Nanobody recognition of a fasciclin domain

The target was a bacterial fasciclin domain-containing protein: MIKSALFALVVGLALAPAQAHAQPKTDIVDTAVAAGKFNTLAKALTEAGLVETLKGKGPFTVFAPTDEAFAKLPKGALEALIKDKKQLTAVLTYHVVAGKVLAADAAKLTSAKTVNGKSLTIKAKQGTVMIDGAKVTQADIEVTNGVIHVIDTVLLPK

The starting nanobody, numbered sequentially along its chain, was: EVQLLESGGGEVQPGGSLRLSCAASGFTISDAIMSWYRQAPGKQREWVSVILTAGITNYAESVKGRFTISRDNAKNTLYLQMSSLRAEDTAVYYCAKFDRGSSPGKEYWGQGTLVTVKP

Predicted complex (target, then binder):
């Protein structure tokens, strides 16, 4: 009886440390900048004046388009958005959901209300989450103030 | 079943005006990013103008101040109002619909309408 109780305690202690080193170290903005593939998003956030908002307490869920996703926009479109701070803010806040929404939770939803006030359409297909037709290519990047989901297409409010 | 039909091309004198139309079917025009392109003989197709879903517009520098992109949502039709036309504006003009789901950002194209500005 004593030997079985001792074995159970050792197994319990070995599991606790693995949990501790999974802690995120940086916020949404610093994590996106450090990744090196969200340079256009970072510039857009700066132009819209949203950097300090997204460094705030949150929690936030951000659907982050890569530089490749921005490159899919038609000629002249990104320039048009950047020149119009009101519309740029509307587009960028359409990528942000208040609260922490992990991919498993998102897969159970059909919509999510954004900070913009308009709702995203969510579809789960064979292990892939689609947001307004954008594919989530990397999910559940946990950060100090929320979670980042990488998407392959820029989301445009309807 | 996306279809784009350009019209309104023709011959015009330098300094003149034309309005091009692009009748859209198979989608709601206000839900799409719409563009005008043009191709002069022997040249590559070049971008002219874009209108975003929220109505924000942008123009190539060569046409800025002379051309206006717009749409009529009730008629599901895109327009290009051209004024102060020059010989170098002679081209086939195409409207295009951006396909959000395509990589690398494929666009649907119309057949084009010819604009000729007489020398």
């Amino acid at each position: 009886m004593i030997k079985s109780a001792l074995f159970a305690l050792v197994v319990g202690l070995a599991l606790a440390p693995a949990q501790a080193h999974a802690q995120p170290k940086t916020d949404i903005v610093d994590t996106a900048v450090a990744a090196g593939k969200f340079n256009t998003l970072a510039k857009a956030l700066t132009e819209a004046g949203l950097v300090e908002t997204l460094k705030g307490k949150g929690p936030f869920t951000v659907f982050a388009p890569t530089d490749e996703a921005f490159a899919k926009l038609p000629k002249g479109a990104l320039e048009a958005l950047i020149k119009d701070k009101k519309q740029l803010t509307a587009v960028l806040t359409y990528h942000v959901v208040a609260g922490k929404v992990l991919a498993a939770d998102a897969a159970k939803l059909t919509s999510a209300k954004t900070v913009n006030g308009k709702s995203l359409t969510i579809k789960a297909k064979q292990g892939t989450v689609m947001i307004d037709g954008a594919k989530v290519t990397q999910a559940d990047i946990e950060v100090t103030n929320g979670v980042i989901h990488v998407i392959d297409t820029v989301l445009l409010p309807k | 079943e996306v279809q784009l039909l350009e019209s309104g091309g023709g011959e015009v004198q330098p300094g003149g005006s034309l309005r091009l139309s692009c009748a859209a079917s198979g989608f709601t025009i206000s839900d799409a990013i719409m563009s005008w392109y043009r191709q002069a003989p022997g040249k590559q197709r070049e971008w002219v103008s874009v209108i975003l879903t929220a109505g924000i517009t942008n123009y190539a520098e060569s046409v800025k101040g002379r051309f206006t992109i717009s749409r009529d949502n009730a008629k599901n039709t895109l327009y290009l109002q051209m004024s102060s036309l020059r010989a170098e504006d002679t081209a086939v003009y195409y409207c295009a619909k951006f396909d959000r789901g395509s990589s690398p950002g494929k666009e649907y194209w119309g057949q084009g309408t010819l604009v000729t500005v007489k020398p």

All structures and all shifts in binding came from computation, not experiment.

The first design, N58R+G105E, gave a large predicted loss against the starting nanobody. In the binder's CDR2, N58 had hydrogen-bonded to the backbone of target G76 and rested on A80, while G105 in CDR3 had only grazed target K72. The variant could not be placed reliably on the target, and the effects of its mutations could not be separated.

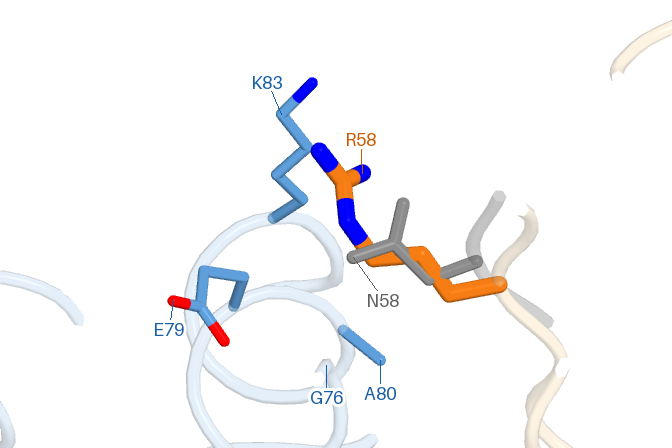
N58R near target G76, E79, A80 and K83, with the old side chain gray, the new one orange and target residues blue. Each close-up shows one of several predicted models, with close polar atoms joined by dashes; the description keeps to bonds found in a majority of the models.

With N58H+F98H, the nanobody was far more likely to bind, by the model. H58 gave up asparagine's hydrogen bond but lay against target G76, E79 and A80. In CDR3, H98 kept phenylalanine's contact with target P74 while releasing K72 and L73. A polar ring may suit the partly charged surface facing position 58, though either mutation could have supplied the gain. This became the working design.

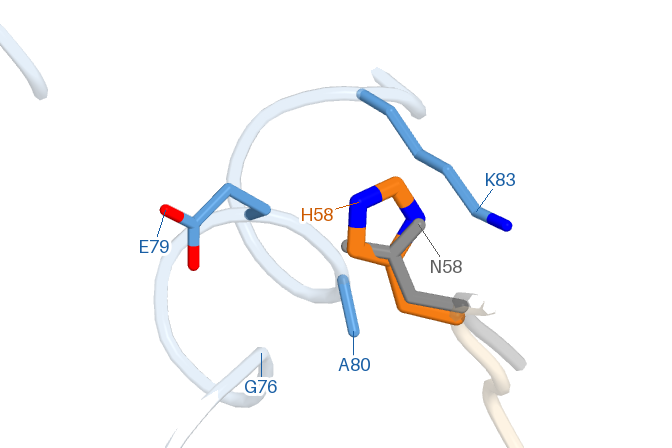
N58H beside target G76, E79, A80 and K83.

Adding T57I+R100T led to a predicted loss. Binder position 57 still hydrogen-bonded to target K83 through its backbone. T100 removed a positive charge from the vicinity of target K158 and packed against L156, and binder P104 met target T153. These apparently favorable changes did not explain the result.

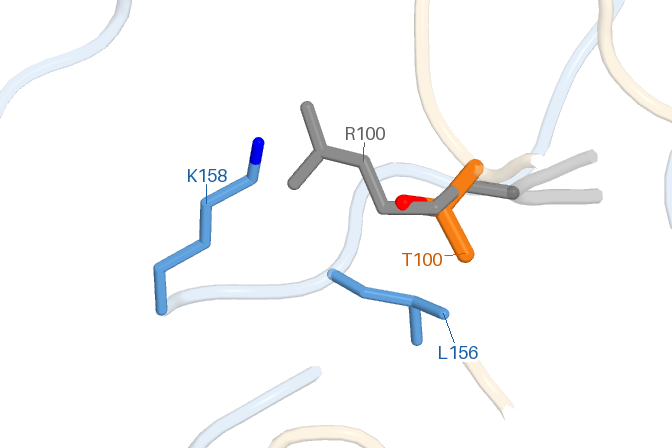
R100T with target L156 and K158.

S103Y made binding less likely in the model. The CDR3 serine had sat against target K72, whereas tyrosine only brushed G133. Binder I56 gained contact with target D84, but binder T53 lost its hydrogen bond to the backbone of target P157. The bulky ring seemed to unsettle the interface without finding a surface of its own.

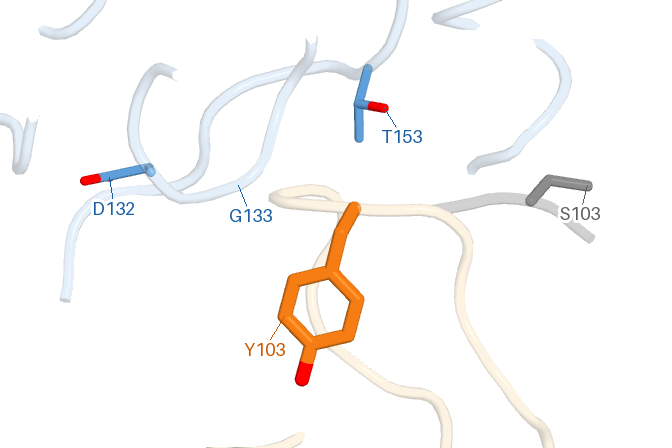
S103Y near target D132, G133 and T153, with the old binder laid onto the new pose.

For T53S, the prediction was a loss. Serine retained a hydroxyl, yet the hydrogen bond to the backbone of target P157 gave way to a faint touch. New contacts from binder A54 to target Q87 and binder I56 to target D84 did not compensate. Threonine's methyl group may have helped orient the hydroxyl.

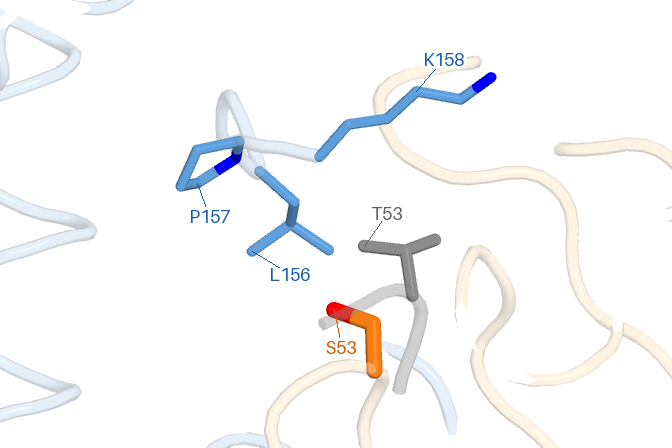
T53S beside target L156, P157 and K158.

A large predicted loss followed H58F+S103E. H58 had covered target G76, E79 and A80, and S103 had touched target K72, but the variant had no dependable placement. Phenylalanine lacks histidine's polar nitrogens and glutamate adds length and charge, so either could have disturbed the fit.

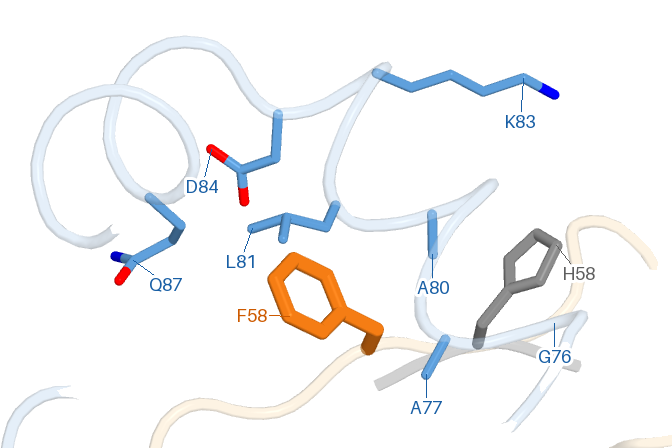
H58F among target G76, A80, K83 and D84.

The design carrying H58Y+R100Y was less likely to bind, by the model. Y58 left target G76 and E79 to lie against A80, L81 and D84, hydrogen-bonding to the last. Y100 removed the charge near target K158, packed against K72, T153 and L156, and bonded through its backbone to K72. The binder shifted, however: its W47 lost a hydrogen bond to the backbone of target K75, its V50 moved from target G76 to A77, and its L52 left A77. The new contacts may have cost more in overall fit than they returned.

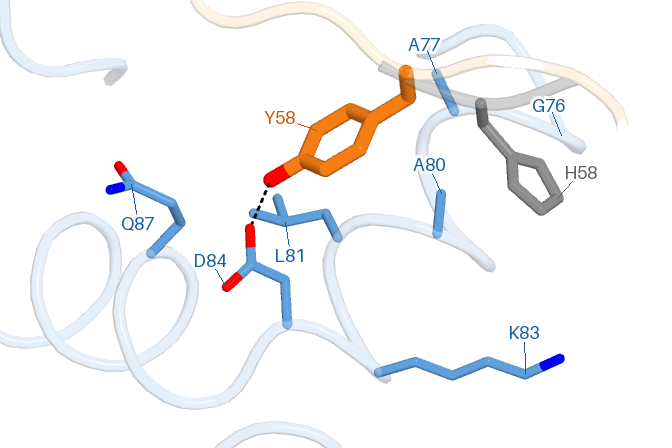
H58Y among target G76, A80, L81 and D84.

H98M+G101D produced a large predicted loss. H98 had rested on target P74, and G101 in CDR3 had skimmed target K72 and T153. No convincing complex emerged to show whether removing the ring from the proline or placing a charge in the loop mattered more.

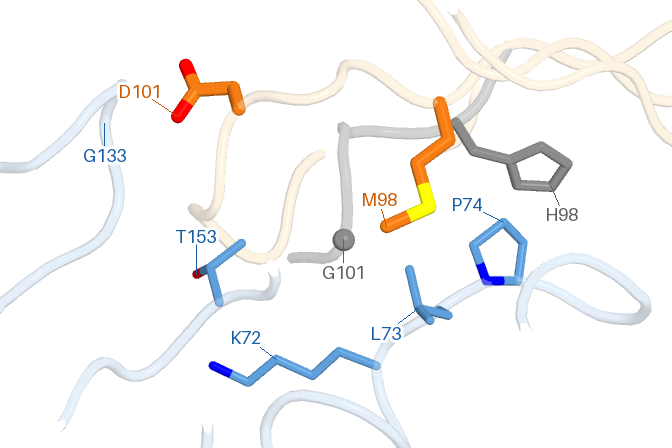
H98M+G101D near target K72, P74, G133 and T153, with the variant laid onto the earlier design's pose.

The pairing G101D+S103D came out as a predicted loss. D101 only grazed target D132 and G133, and D103 left target K72 without finding a steady partner. Binder I56 reached target D84, while binder T53 lost its bond to target P157. Repulsion between the added carboxylates and target D132 may have contributed.

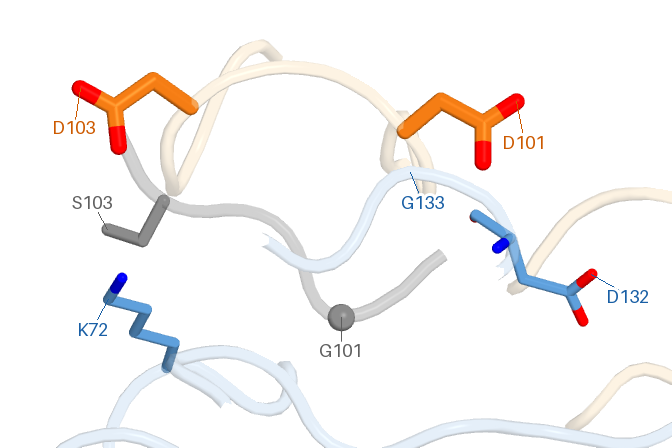
G101D+S103D near target K72, D132 and G133, with the old binder laid onto the new pose.

In CDR1, I33L lowered the modelled likelihood of binding. Leucine touched target P74 and L156 just as isoleucine had, so the contacts offered no explanation. The isomers differ in where they branch, which suggested that this nonpolar patch was sensitive to shape.

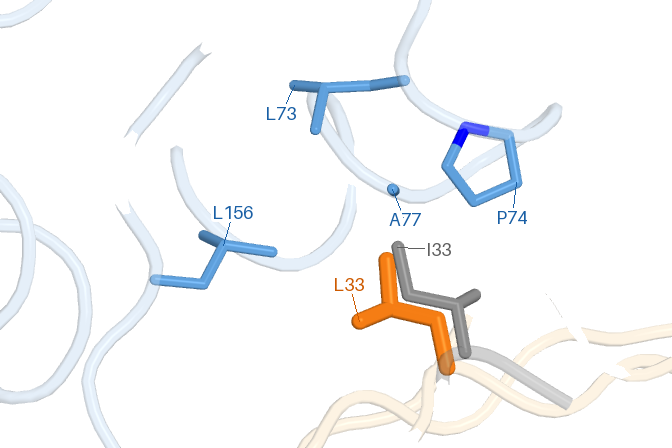
I33L against target L73, P74, A77 and L156.

I33T+L52I also gave a predicted loss. The smaller, more polar T33 kept target P74 but lost L156, while I52 in CDR2 retained leucine's partners, target A77, A80 and L81. Binder A54 gained target Q87 and binder I56 gained target K83 and D84, but the bond from binder T53 to target P157 disappeared. A looser hold on the target's C-terminal loop was a plausible cause, though neither mutation was tested alone.

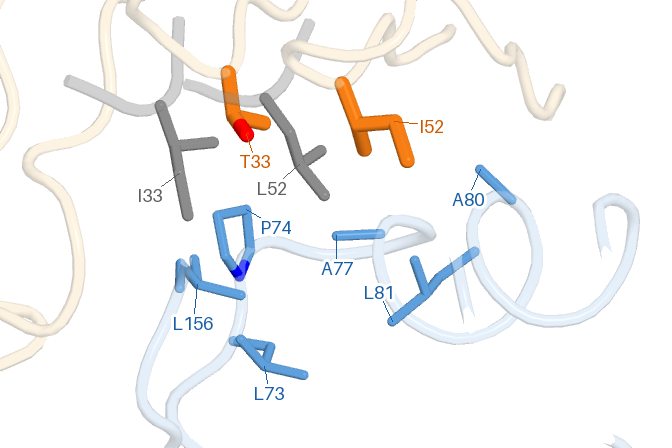
I33T+L52I with target P74, A77, A80, L81 and L156.

With A54Y, the model found binding less likely. The CDR2 alanine had lain at the fringe of target P157 and K158, and tyrosine packed instead against Q87 and V91. The added packing did not account for the loss, although a small residue may simply fit this part of the loop better.

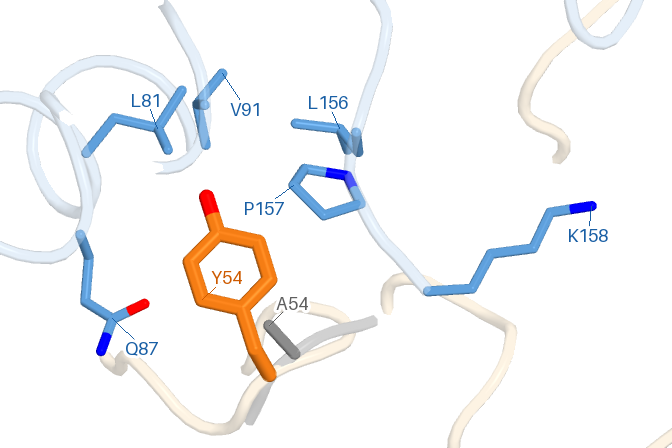
A54Y near target Q87, V91, P157 and K158.

G101Y brought a predicted gain. Where glycine had scarcely reached target K72 and T153, tyrosine spread over D132, G133, A134 and T153 and hydrogen-bonded to the backbone of D132. Its binder neighbor R100 also engaged, packing against target T153, bonding to the backbone of V154 and using its own backbone to bond to K72. The ring appeared to cover an underused surface and help seat CDR3. G101Y joined N58H+F98H in the working design.

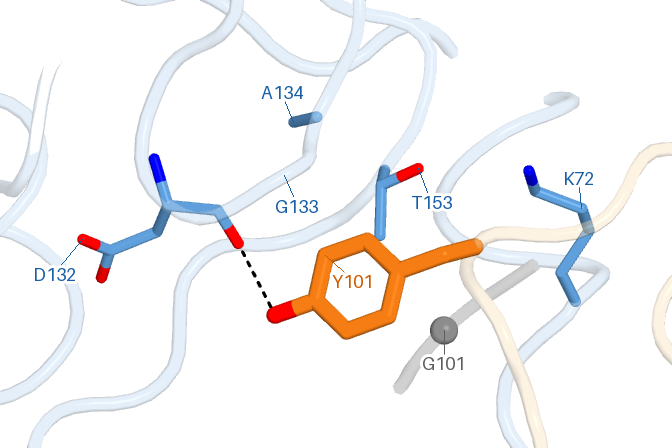
G101Y near target D132, G133, A134 and T153, with the old binder laid onto the new pose.

On this background, A54D made the nanobody far less likely to bind, by the model. Alanine's light touch on target P157 and K158 was replaced by no reliable arrangement at all. The nearby lysine evidently did not make a carboxylate welcome. As with tyrosine, the position may have been intolerant of added size, here compounded by the cost of stripping water from a charge.

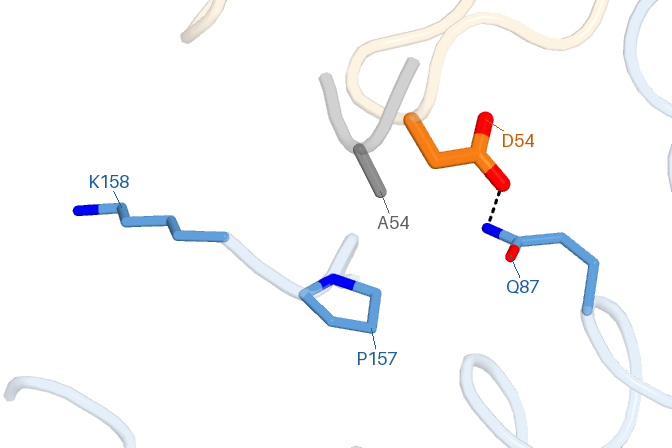
A54D near target Q87, P157 and K158.

L52D+Y101T resulted in a large predicted loss, and the complex could not be modelled with confidence. L52 had covered the nonpolar target residues A77, A80 and L81, a poor setting for aspartate. Threonine was probably too short to replace tyrosine across target D132, G133 and A134. Either mutation might have sufficed.

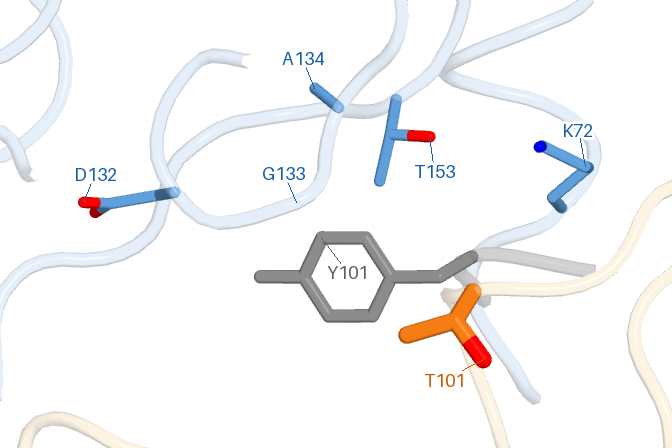
Y101T near target D132, G133, A134 and T153, with the variant laid onto the earlier design's pose.

The modelled likelihood of binding fell sharply with R100K+G105R. K100 kept only target L156 from arginine's partners. R105, replacing a glycine that had hardly touched the target, packed against K72 and P74 and bonded to the K72 backbone. Binder S103 gained a hydrogen bond to K72 as binder S102 lost one, and Y101 left target A134 and moved its hydrogen bond from the backbone of target D132 to that of L156. The rearrangement of CDR3 seemed to outweigh the new contacts.

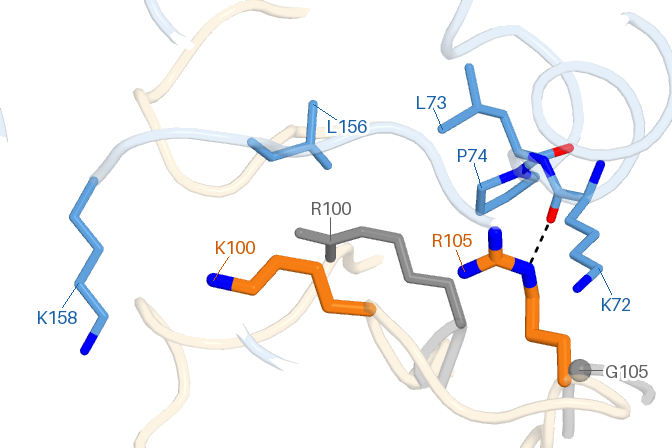
R100K+G105R near target K72, P74, L156 and K158, with the old binder laid onto the new pose.

L52V caused a large predicted loss. Valine still touched target A77 but no longer reached A80 or L81. Since both side chains are nonpolar, leucine's extra length was probably what let it span this helical surface.

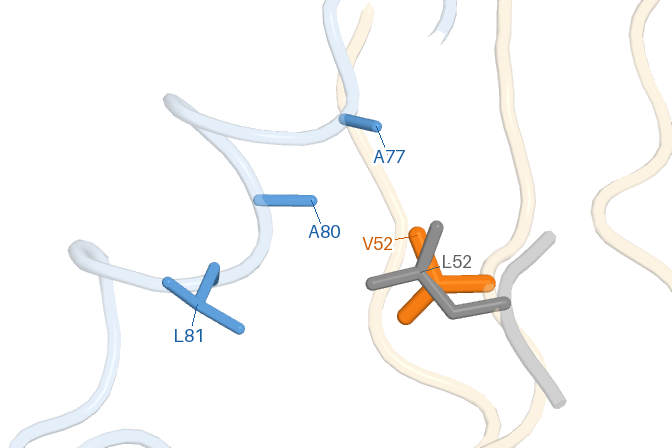
L52V facing target A77, A80 and L81.

I56Q+R100N left predicted binding essentially unchanged. Q56 lay against target A80 and Q87 as isoleucine had. N100 kept the bond from its backbone to target K72 but gave up T153, V154 and L156. Arginine's side-chain contacts may have been dispensable, or glutamine may have offset their loss. Neither mutation was carried forward.

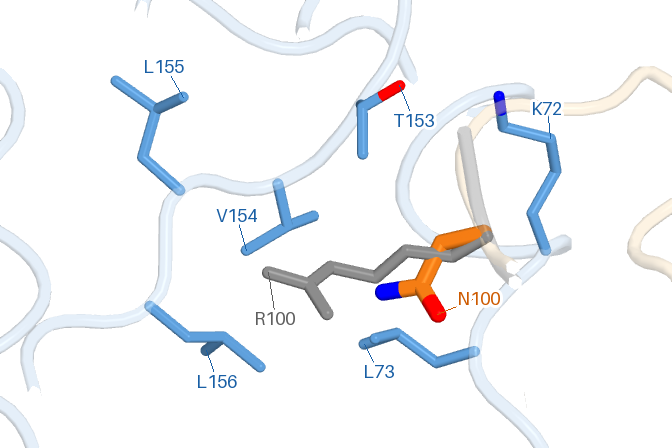
R100N near target K72, T153, V154 and L156.

The best design overall was N58H+F98H+G101Y, which the model judged far more likely to bind than the starting nanobody: EVQLLESGGGEVQPGGSLRLSCAASGFTISDAIMSWYRQAPGKQREWVSVILTAGITHYAESVKGRFTISRDNAKNTLYLQMSSLRAEDTAVYYCAKHDRYSSPGKEYWGQGTLVTVKP

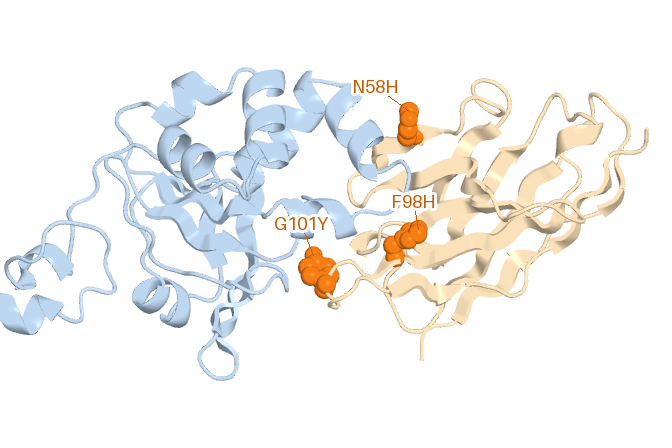
The final complex, with the target pale blue, the binder pale orange and the side chains from N58H+F98H+G101Y as orange spheres.

The predictions favored a binder with closely fitted nonpolar side chains: leucine at 52 across target A77, A80 and L81, and isoleucine at 33 against target P74 and L156. They preferred threonine at 53, bonded to the backbone of target P157, with a small alanine at 54. Histidines at 58 and 98 were favored as a pair, with H58 lying along target G76, E79 and A80 and, in the final complex, bonding to K83, and H98 resting on target P74. The only gain traced to a single mutation came from tyrosine at 101, which offered a ring and a hydrogen bond to the target loop from D132 to A134. Binder W47 against target K75 and G76, and a salt bridge from binder D31 to target K158, also formed part of the interface, though neither was varied.

The predictions disfavored even conservative mutations at binder positions 33, 52 and 53, and tyrosine at 54 or 103. Every design that introduced an acidic residue lost ground despite the lysines around the site, although only A54D was tested alone. Polar amides at 56 and 100 were tolerated together. Overall, the model favored covering more of the target while leaving the established packing and backbone hydrogen bonds in place.